Side-chain swaps in a nanobody against an ArsR family regulator

The target is an ArsR family transcriptional regulator.

Target sequence: MDEGTRELLEPLPPSAKLVYYVLDAEGRFDQTGLAEETRLSTRTVRFAVEKLTEVGLVEEGLCPRDARRSVYQAVPPAERDTVDEPEATAEADAPTAAVAED

Starting nanobody, numbered sequentially along the chain: EVQLVESGGGVVQPGGSLRLSCAASGFISDYAAMYWYRQAAGIERELIASISFSGRIKYVDSVKGRFTISRDNSENTMYLQMNSLRAEDTGLYYCASRHIILDGDYVPIYDYWGQGTLVTVSS

Here is the predicted structure of the unmutated complex.
Amino acid sequence: MDEGTRELLEPLPPSAKLVYYVLDAEGRFDQTGLAEETRLSTRTVRFAVEKLTEVGLVEEGLCPRDARRSVYQAVPPAERDTVDEPEATAEADAPTAAVAED
Amino acid sequence: EVQLVESGGGVVQPGGSLRLSCAASGFISDYAAMYWYRQAAGIERELIASISFSGRIKYVDSVKGRFTISRDNSENTMYLQMNSLRAEDTGLYYCASRHIILDGDYVPIYDYWGQGTLVTVSS
């Protein structure tokens, strides 16, 4: 996890950290999916995504299957309006949830 | 701290089957996701199957219908049943896990890897 992400996460509540890790590891979710993966209430998830969005770690999009529903995903460090990350140390061998869904 | 140990690799003919095991020891988080990766010679590891933090199972298209991931929580062991093996399935197979710990305001994330087990599919 890069320094910029760590600095943005550190002051946030534990629920927001957990939600961020699930999004970073496993891709896009709506609020119901996040509640399932984190075992948090929908209300807590909503609070967490609001905090994450405020600091630019998460972005909200429209669900492709239902435009009235929001989906959330982690914003890569290169796409944030922050100081650029040094390219000298890329993370290698970290597990990711980048499998294709059925 | 978690240690992962794979077993079950070997040499089989095309169309054959193997069952890989990944035994986990040490502290198992309430938020643990499990993964199978494979690496053919000279290329990067690819994720092929996963069990999410809530138990959702996903596969890449190249193994769907042939491979089945499962978990036995009483033994802290994950399995990969590989059927209808093909030459392109040859490679080193790794299990991995990602653990999130809730410790008050401190929420660390840890990644663990096994040593790999070799699968060779040859005629």

Every structure here, and every rise or fall in binding, is computed rather than measured.

The first mutant changes Ser97 to Tyr in CDR3 of the starting binder, which is the incumbent, or best design so far. Ser97 only grazes the target's Pro95. Does this swap make the nanobody a weaker predicted binder?

Result: Yes, weaker. The mutant cannot be placed on the target with confidence, so there are no new contacts to explain the loss.

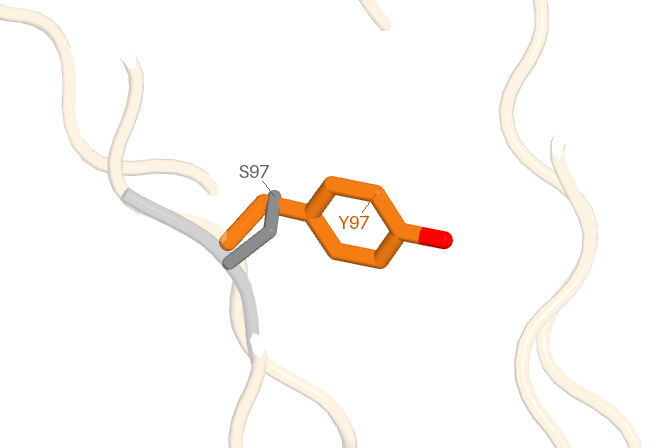
Ser97 to Tyr, with the old side chain gray and the new one orange; target residues are blue in close-ups, but none is near enough to draw here. Throughout, dashed lines are the polar contacts of just the one model drawn; the text counts only contacts that most of the models share.

Ile100, in the binder's CDR3, rests against the target's helical residues Leu18 and Tyr21. Can you say whether Ile100 to Pro raises predicted binding?

Result: It doesn't; it lowers it sharply, and no reliable complex emerges. Proline probably gives up hydrophobic contact while restricting the loop's backbone.

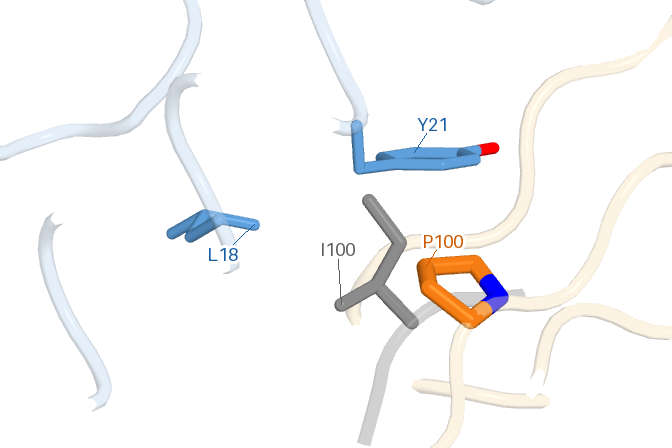
Ile100 to Pro, beside the target's Leu18 and Tyr21.

The binder's Tyr31, in CDR1, lies against target Leu18, Thr38 and Arg39 and hydrogen-bonds to the Thr38 backbone. Its Pro108, in CDR3, brushes target Tyr21. Does pairing Tyr31 to Glu with Pro108 to Ile leave predicted binding unchanged?

Result: No, it goes far down, and the binding mode is uncertain. Trading a well-seated ring for a charge could be costly, as could losing proline's stiffness, but the effects cannot be separated.

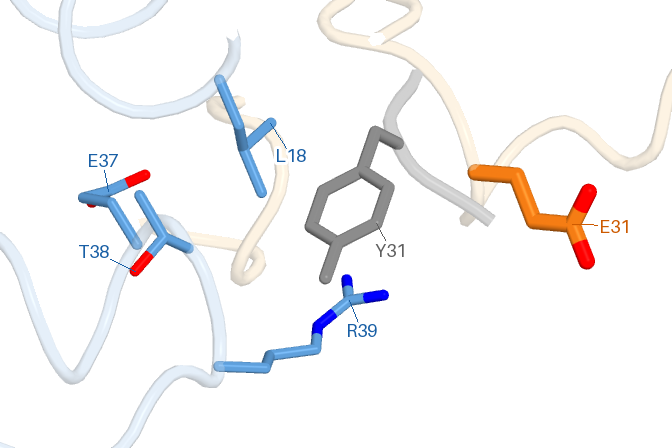
Tyr31 to Glu, laid onto the incumbent's pose, with target Leu18, Glu37, Thr38 and Arg39.

Leu102, in the binder's CDR3, touches the target's Leu18. Which direction does predicted affinity move with Leu102 to Phe?

Result: Upward, and this mutant becomes the incumbent. Phe102 keeps the contact with target Leu18 and also reaches Pro14, Ser15 and Leu40. The broader ring likely covers this mostly hydrophobic patch better than leucine does. Elsewhere, the binder's Tyr35 gains a hydrogen bond to target Glu26.

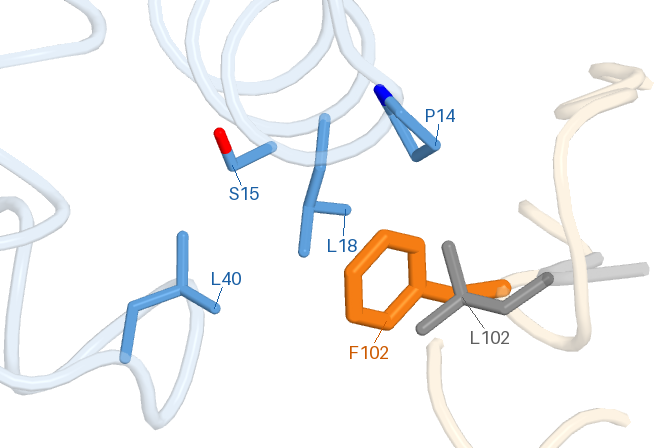
Leu102 to Phe, with the target's Pro14, Ser15, Leu18 and Leu40.

Ser54, in the binder's CDR2, sits against target Glu37, with both backbone and side-chain hydrogen bonds to it. How does the Ser54 to His mutant stack up against the incumbent on modelled binding?

Result: Far behind it, with no dependable placement. Histidine may be unable to reproduce the close hydrogen bonding of serine's small hydroxyl group.

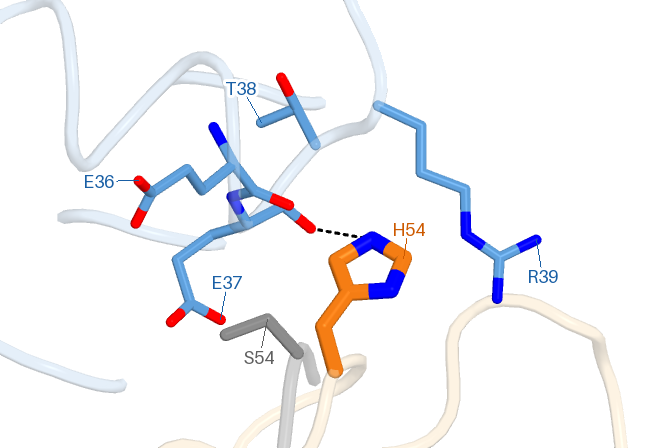
Ser54 to His, near target Glu36, Glu37, Thr38 and Arg39.

The binder's Lys58, also in CDR2, makes only glancing contact with the target's Glu26 and Asp102. What's the verdict on Lys58 to Tyr?

Result: Unfavourable, with weaker predicted binding. The mutant's position on the target is unclear. Lysine's positive charge may help near these acidic residues even without a steady salt bridge.

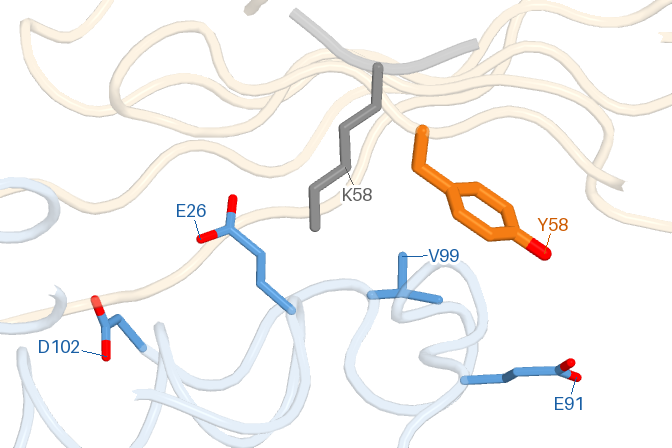
Lys58 to Tyr, with the target's Glu26, Glu91, Val99 and Asp102.

The incumbent still has Ser54 hydrogen-bonded to target Glu37. Does Ser54 to Thr make it a weaker binder in the prediction?

Result: Yes, much weaker, and no trustworthy complex is found. Threonine retains a hydroxyl, so that group alone seems insufficient. Its extra methyl may crowd the site or disturb the loop's shape.

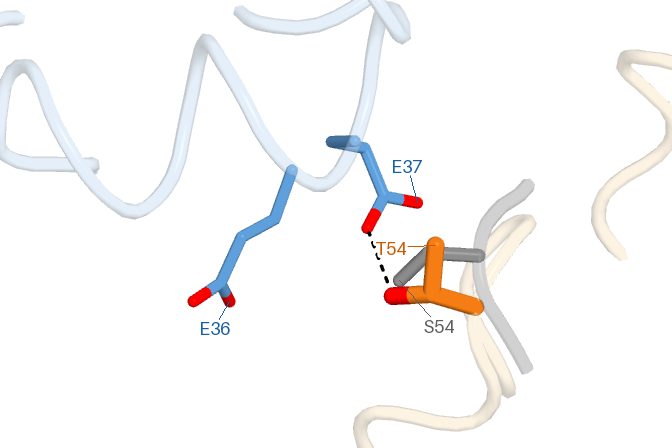
Ser54 to Thr, beside target Glu36 and Glu37.

Asp30, in the binder's CDR1, has a backbone hydrogen bond to target Arg39, while Arg56, in CDR2, forms salt bridges with target Glu36 and Glu37. Would you say that Asp30 to Lys plus Arg56 to Val raises computed binding?

Result: It doesn't; binding falls steeply, leaving the arrangement in doubt. Valine cannot form salt bridges, and lysine brings a positive charge toward target Arg39. Either swap, or both, could be responsible.

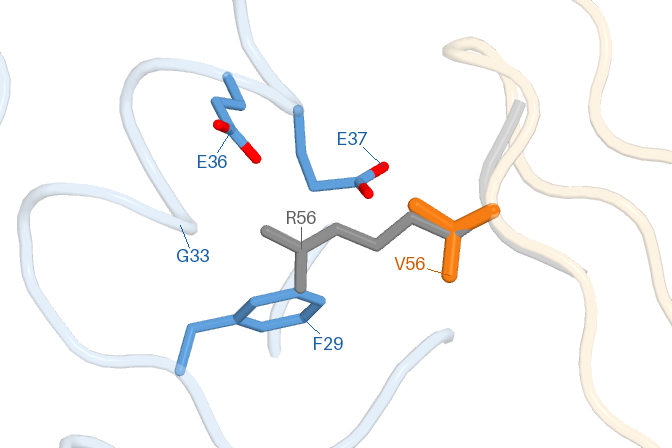
Arg56 to Val, overlaid on the incumbent's pose, with target Phe29, Gly33, Glu36 and Glu37.

In the binder's CDR2, Ser50 has no lasting contact with the target, whereas Ser54 bonds to target Glu37. Does Ser50 to Thr together with Ser54 to Arg leave predicted binding unchanged?

Result: No, it goes down. Arg54 still touches target Glu37 and keeps the backbone hydrogen bond, but lacks the side-chain bond and lies against the like-charged target Arg39. The binder's Phe53 trades a backbone hydrogen bond to target Arg39 for one to Glu26. The missing hydroxyl and charge repulsion are plausible costs, though Thr50 may contribute.

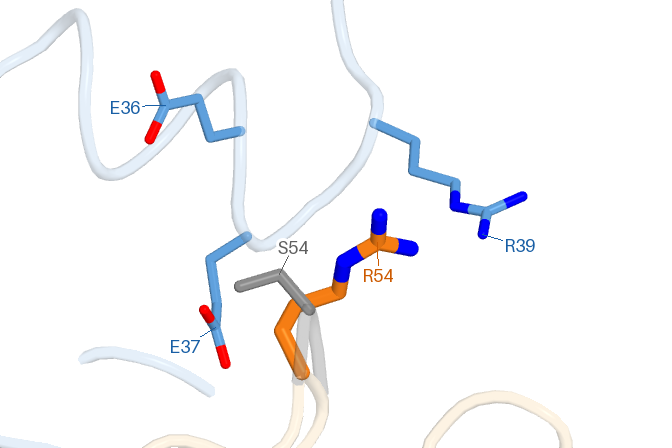
Ser54 to Arg, with target Glu36, Glu37 and Arg39.

Phe53, in the binder's CDR2, leans on target Val22 and Glu26 and has backbone hydrogen bonds to Glu37 and Arg39. Which way does expected affinity move with Phe53 to Met?

Result: Downward. Met53 retains only the backbone bond to target Glu37. A flat, rigid ring probably seats this loop in a way that a flexible hydrophobic chain cannot.

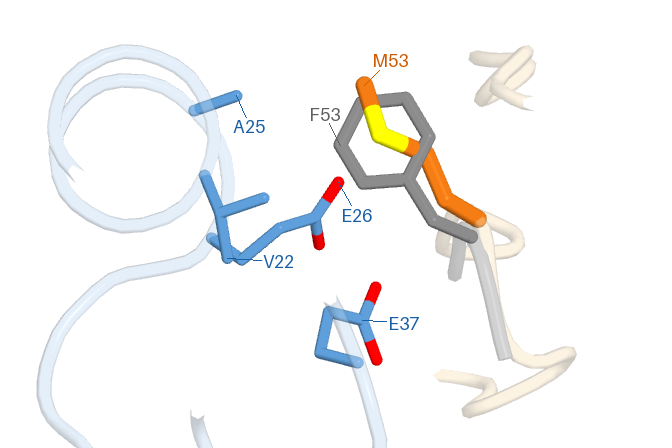
Phe53 to Met, with target Val22, Ala25, Glu26 and Glu37.

The binder's Ser54 holds target Glu37, and its Phe102 covers target Pro14, Ser15, Leu18 and Leu40. How does a mutant with Ser54 to Arg and Phe102 to Ile compare with the incumbent on predicted binding?

Result: It falls behind. The binder shifts, and its Phe53 loses the backbone bond to target Arg39. Arg54 touches target Glu36 and Glu37, hydrogen-bonding to the former's backbone and keeping the backbone bond to the latter. Ile102 merely skims target Leu18. Uncovering that patch likely hurts, but neither swap is isolated.

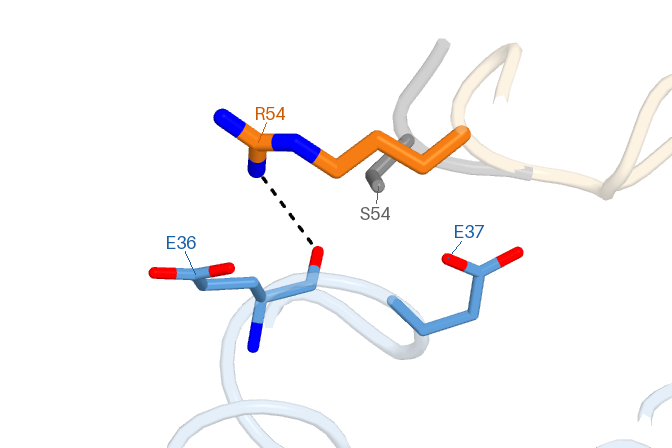
Ser54 to Arg, beside target Glu36 and Glu37.

Tyr35, in the binder's CDR1, hydrogen-bonds to target Glu26. Val107, in CDR3, nestles among target Pro14, Lys17 and Tyr21, with a backbone hydrogen bond to Tyr21. What's the verdict on Tyr35 to His with Val107 to Ile?

Result: Very unfavourable, with far weaker predicted binding and no convincing placement. Histidine might fall short of target Glu26, or isoleucine might crowd the helix; this mutant alone cannot distinguish the two.

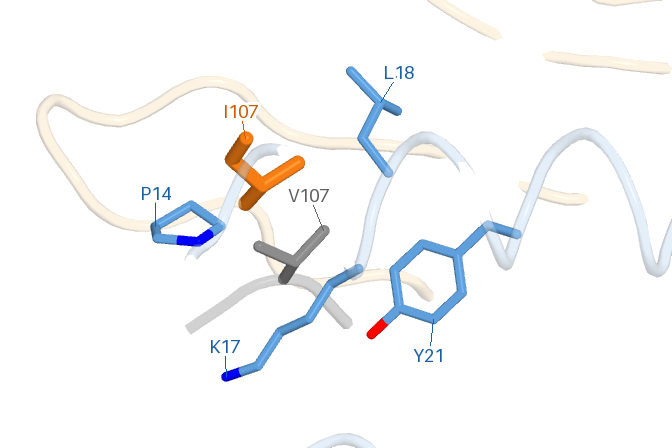
Val107 to Ile, among target Pro14, Lys17, Leu18 and Tyr21.

The binder's Phe53 lays its ring against target Val22 and Glu26, and its Ile100 meets target Leu18 and Tyr21. Does Phe53 to Asp with Ile100 to Met give a weaker predicted binder?

Result: Yes, far weaker, and the complex cannot be modelled reliably. Aspartate removes the ring and puts a negative charge near target Glu26 and Glu37, a likely penalty, although the share due to Met100 is unknown.

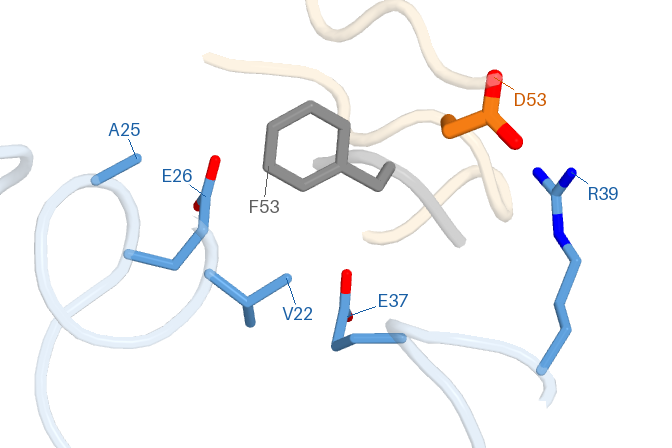
Phe53 to Asp, laid onto the incumbent's pose, with target Val22, Ala25, Glu26, Glu37 and Arg39.

The incumbent's Val107 contacts target Pro14, Lys17 and Tyr21. Can you say whether Val107 to Ile on its own raises modelled binding?

Result: It doesn't; it lowers it greatly, with no secure binding mode. One added carbon is enough, suggesting a tight fit against the helix. This swap could also account for the earlier loss when paired with Tyr35 to His, though that does not show histidine to be harmless.

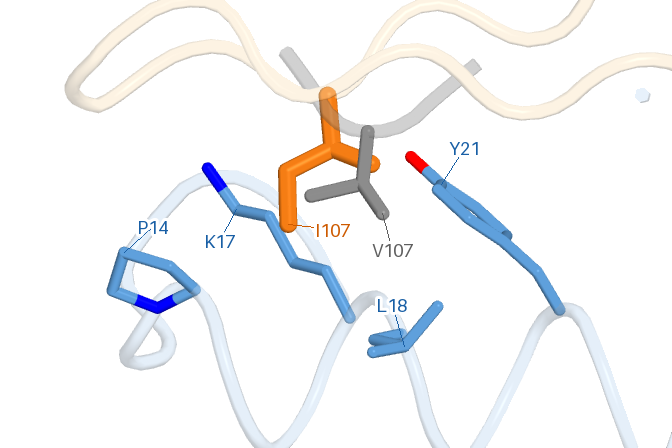
Val107 to Ile, with the target's Pro14, Lys17, Leu18 and Tyr21.

Arg98, in the binder's CDR3, forms a salt bridge with target Asp24 and touches Ala25. Does Arg98 to Lys leave computed binding unchanged?

Result: No, it goes up, and Lys98 joins Phe102 in the incumbent. Lysine keeps the contact with target Ala25 but loses the salt bridge. Also gone are the bond from binder Tyr35 to target Glu26 and the contacts of binder Phe102 with target Leu40 and binder Val107 with target Tyr21. The contacts do not explain this gain.

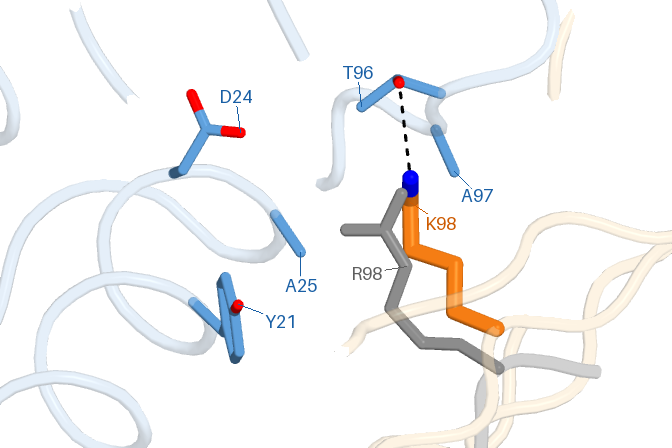
Arg98 to Lys, with the target's Tyr21, Asp24, Ala25, Thr96 and Ala97.

The binder's Arg56 now only brushes target Phe29 and Glu37, and its His99, in CDR3, has no persistent target contact. Which direction does predicted affinity move with Arg56 to Asn plus His99 to Gln?

Result: Upward, and both swaps enter the incumbent. Asn56 hydrogen-bonds to target Glu37, while Gln99 still makes no lasting contact. The binder's Phe102 regains target Leu40, and its Val107 again rests on target Tyr21. A short amide may suit Glu37 better than a loosely held arginine, but Gln99 could be helping indirectly.

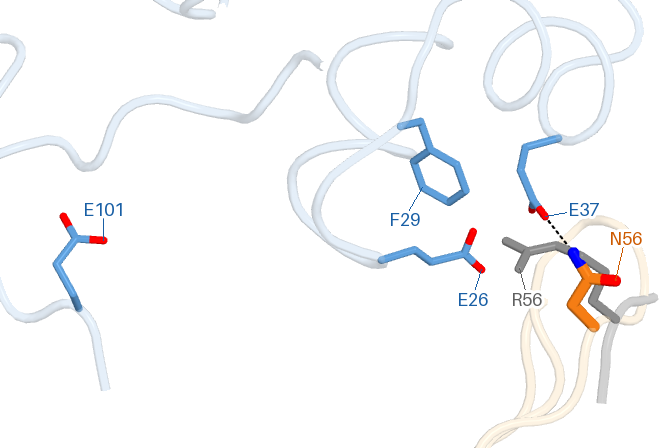
Arg56 to Asn, with the target's Glu26, Phe29, Glu37 and Glu101.

Ala33, in the binder's CDR1, lies just within reach of target Glu26. How does the Ala33 to Ser mutant stack up against the incumbent on expected binding?

Result: Far behind it, with its placement unresolved. So faint a contact does not explain so large a loss; perhaps a hydroxyl disturbs the packing beneath the loops.

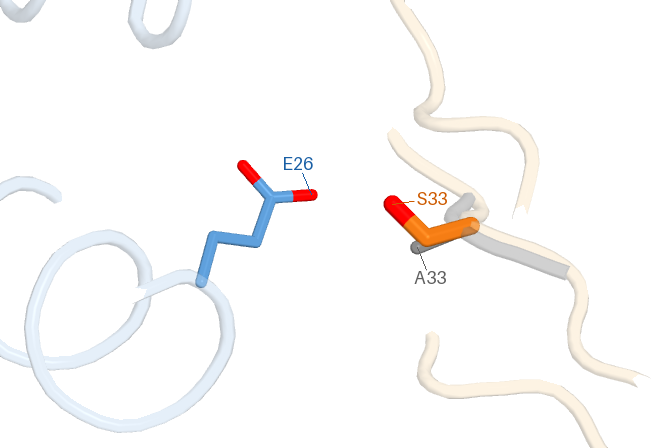
Ala33 to Ser, overlaid on the incumbent's pose, near target Glu26.

Ala32, in the binder's CDR1, has no regular partner on the target, while Ile109, in CDR3, lies against target Tyr21. What's the verdict on Ala32 to Arg with Ile109 to Arg?

Result: Strongly unfavourable, with much weaker predicted binding and no credible complex. Arginine may be a poor substitute for the compact hydrophobic residue at 109, or too large at 32, or both.

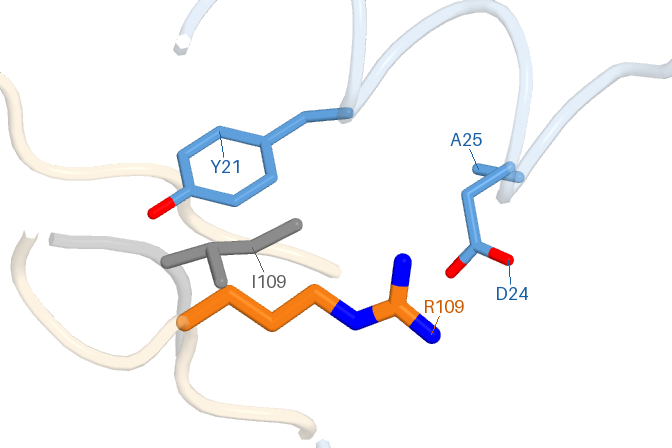
Ile109 to Arg, laid onto the incumbent's pose, with target Tyr21, Asp24 and Ala25.

In the binder's CDR1, Asp30 has its backbone bond to target Arg39, and Tyr35 now just grazes target Ala25. Does Asp30 to Asn with Tyr35 to Asp make a weaker predicted binder?

Result: Yes, much weaker, and the new contacts cannot be established. Neutralising position 30 may reduce attraction to target Arg39, while Asp35 removes a ring and may repel target Glu26. Neither can be singled out.

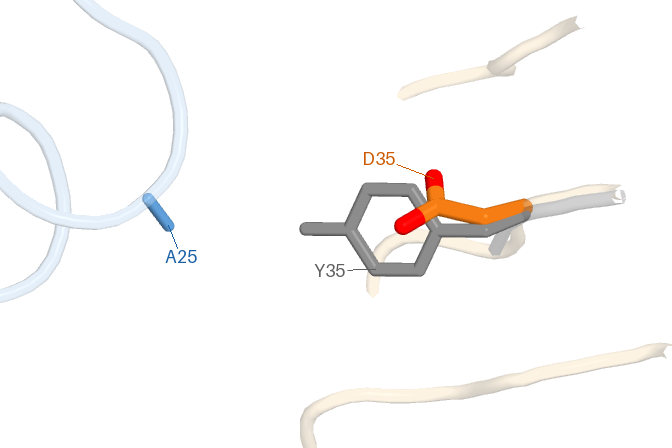
Tyr35 to Asp, overlaid on the incumbent's pose, near target Ala25.

The best design overall carries Arg56 to Asn, Arg98 to Lys, His99 to Gln and Leu102 to Phe. It is predicted to bind far better than the starting nanobody, and its interface is modelled with confidence.

Final sequence: EVQLVESGGGVVQPGGSLRLSCAASGFISDYAAMYWYRQAAGIERELIASISFSGNIKYVDSVKGRFTISRDNSENTMYLQMNSLRAEDTGLYYCASKQIIFDGDYVPIYDYWGQGTLVTVSS

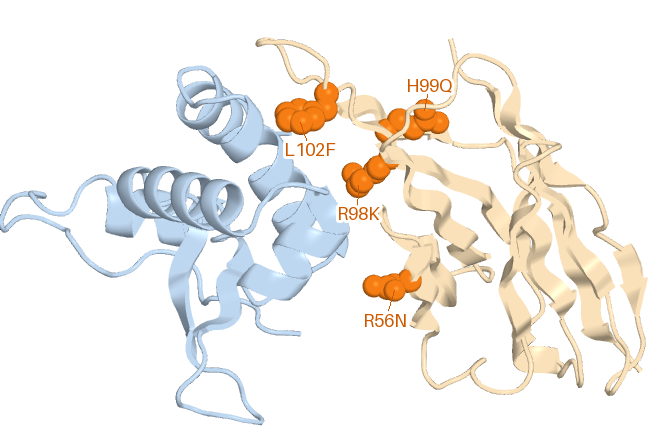
The whole final complex, with the target pale blue, the binder pale orange and the side chains that differ from the start as orange spheres.

The predictions favour a binder that covers the target's Pro14, Leu18, Tyr21 and Leu40 with closely fitted hydrophobic side chains. In CDR3, that means an aromatic ring at 102, valine at 107, and keeping the isoleucines at 100 and 109. Backbone hydrogen bonds link binder Asp105 and Val107 to target Lys17 and Tyr21. Lysine is preferred to arginine at binder position 98, for reasons that remain unclear.

Around the target's Glu26, Glu37 and Arg39, the predictions favour rings and small hydrogen-bond donors. The binder's Tyr31 and Phe53 supply the rings, while Ser52, Ser54 and Asn56 all bond to target Glu37. Every mutant replacing Ser54 loses predicted affinity, whereas the evidence for Tyr31, Asn56 and Ile109 comes from paired swaps.

The changes to avoid in the binder, on these predictions, are removing those rings, putting proline at 100, dropping Lys58 for tyrosine and, more tentatively, adding acids near the target's glutamates. Even small additions at Ala33, Ser54 and Val107 are predicted to be very costly, so this target appears to need an exact shape as much as the right class of side chain.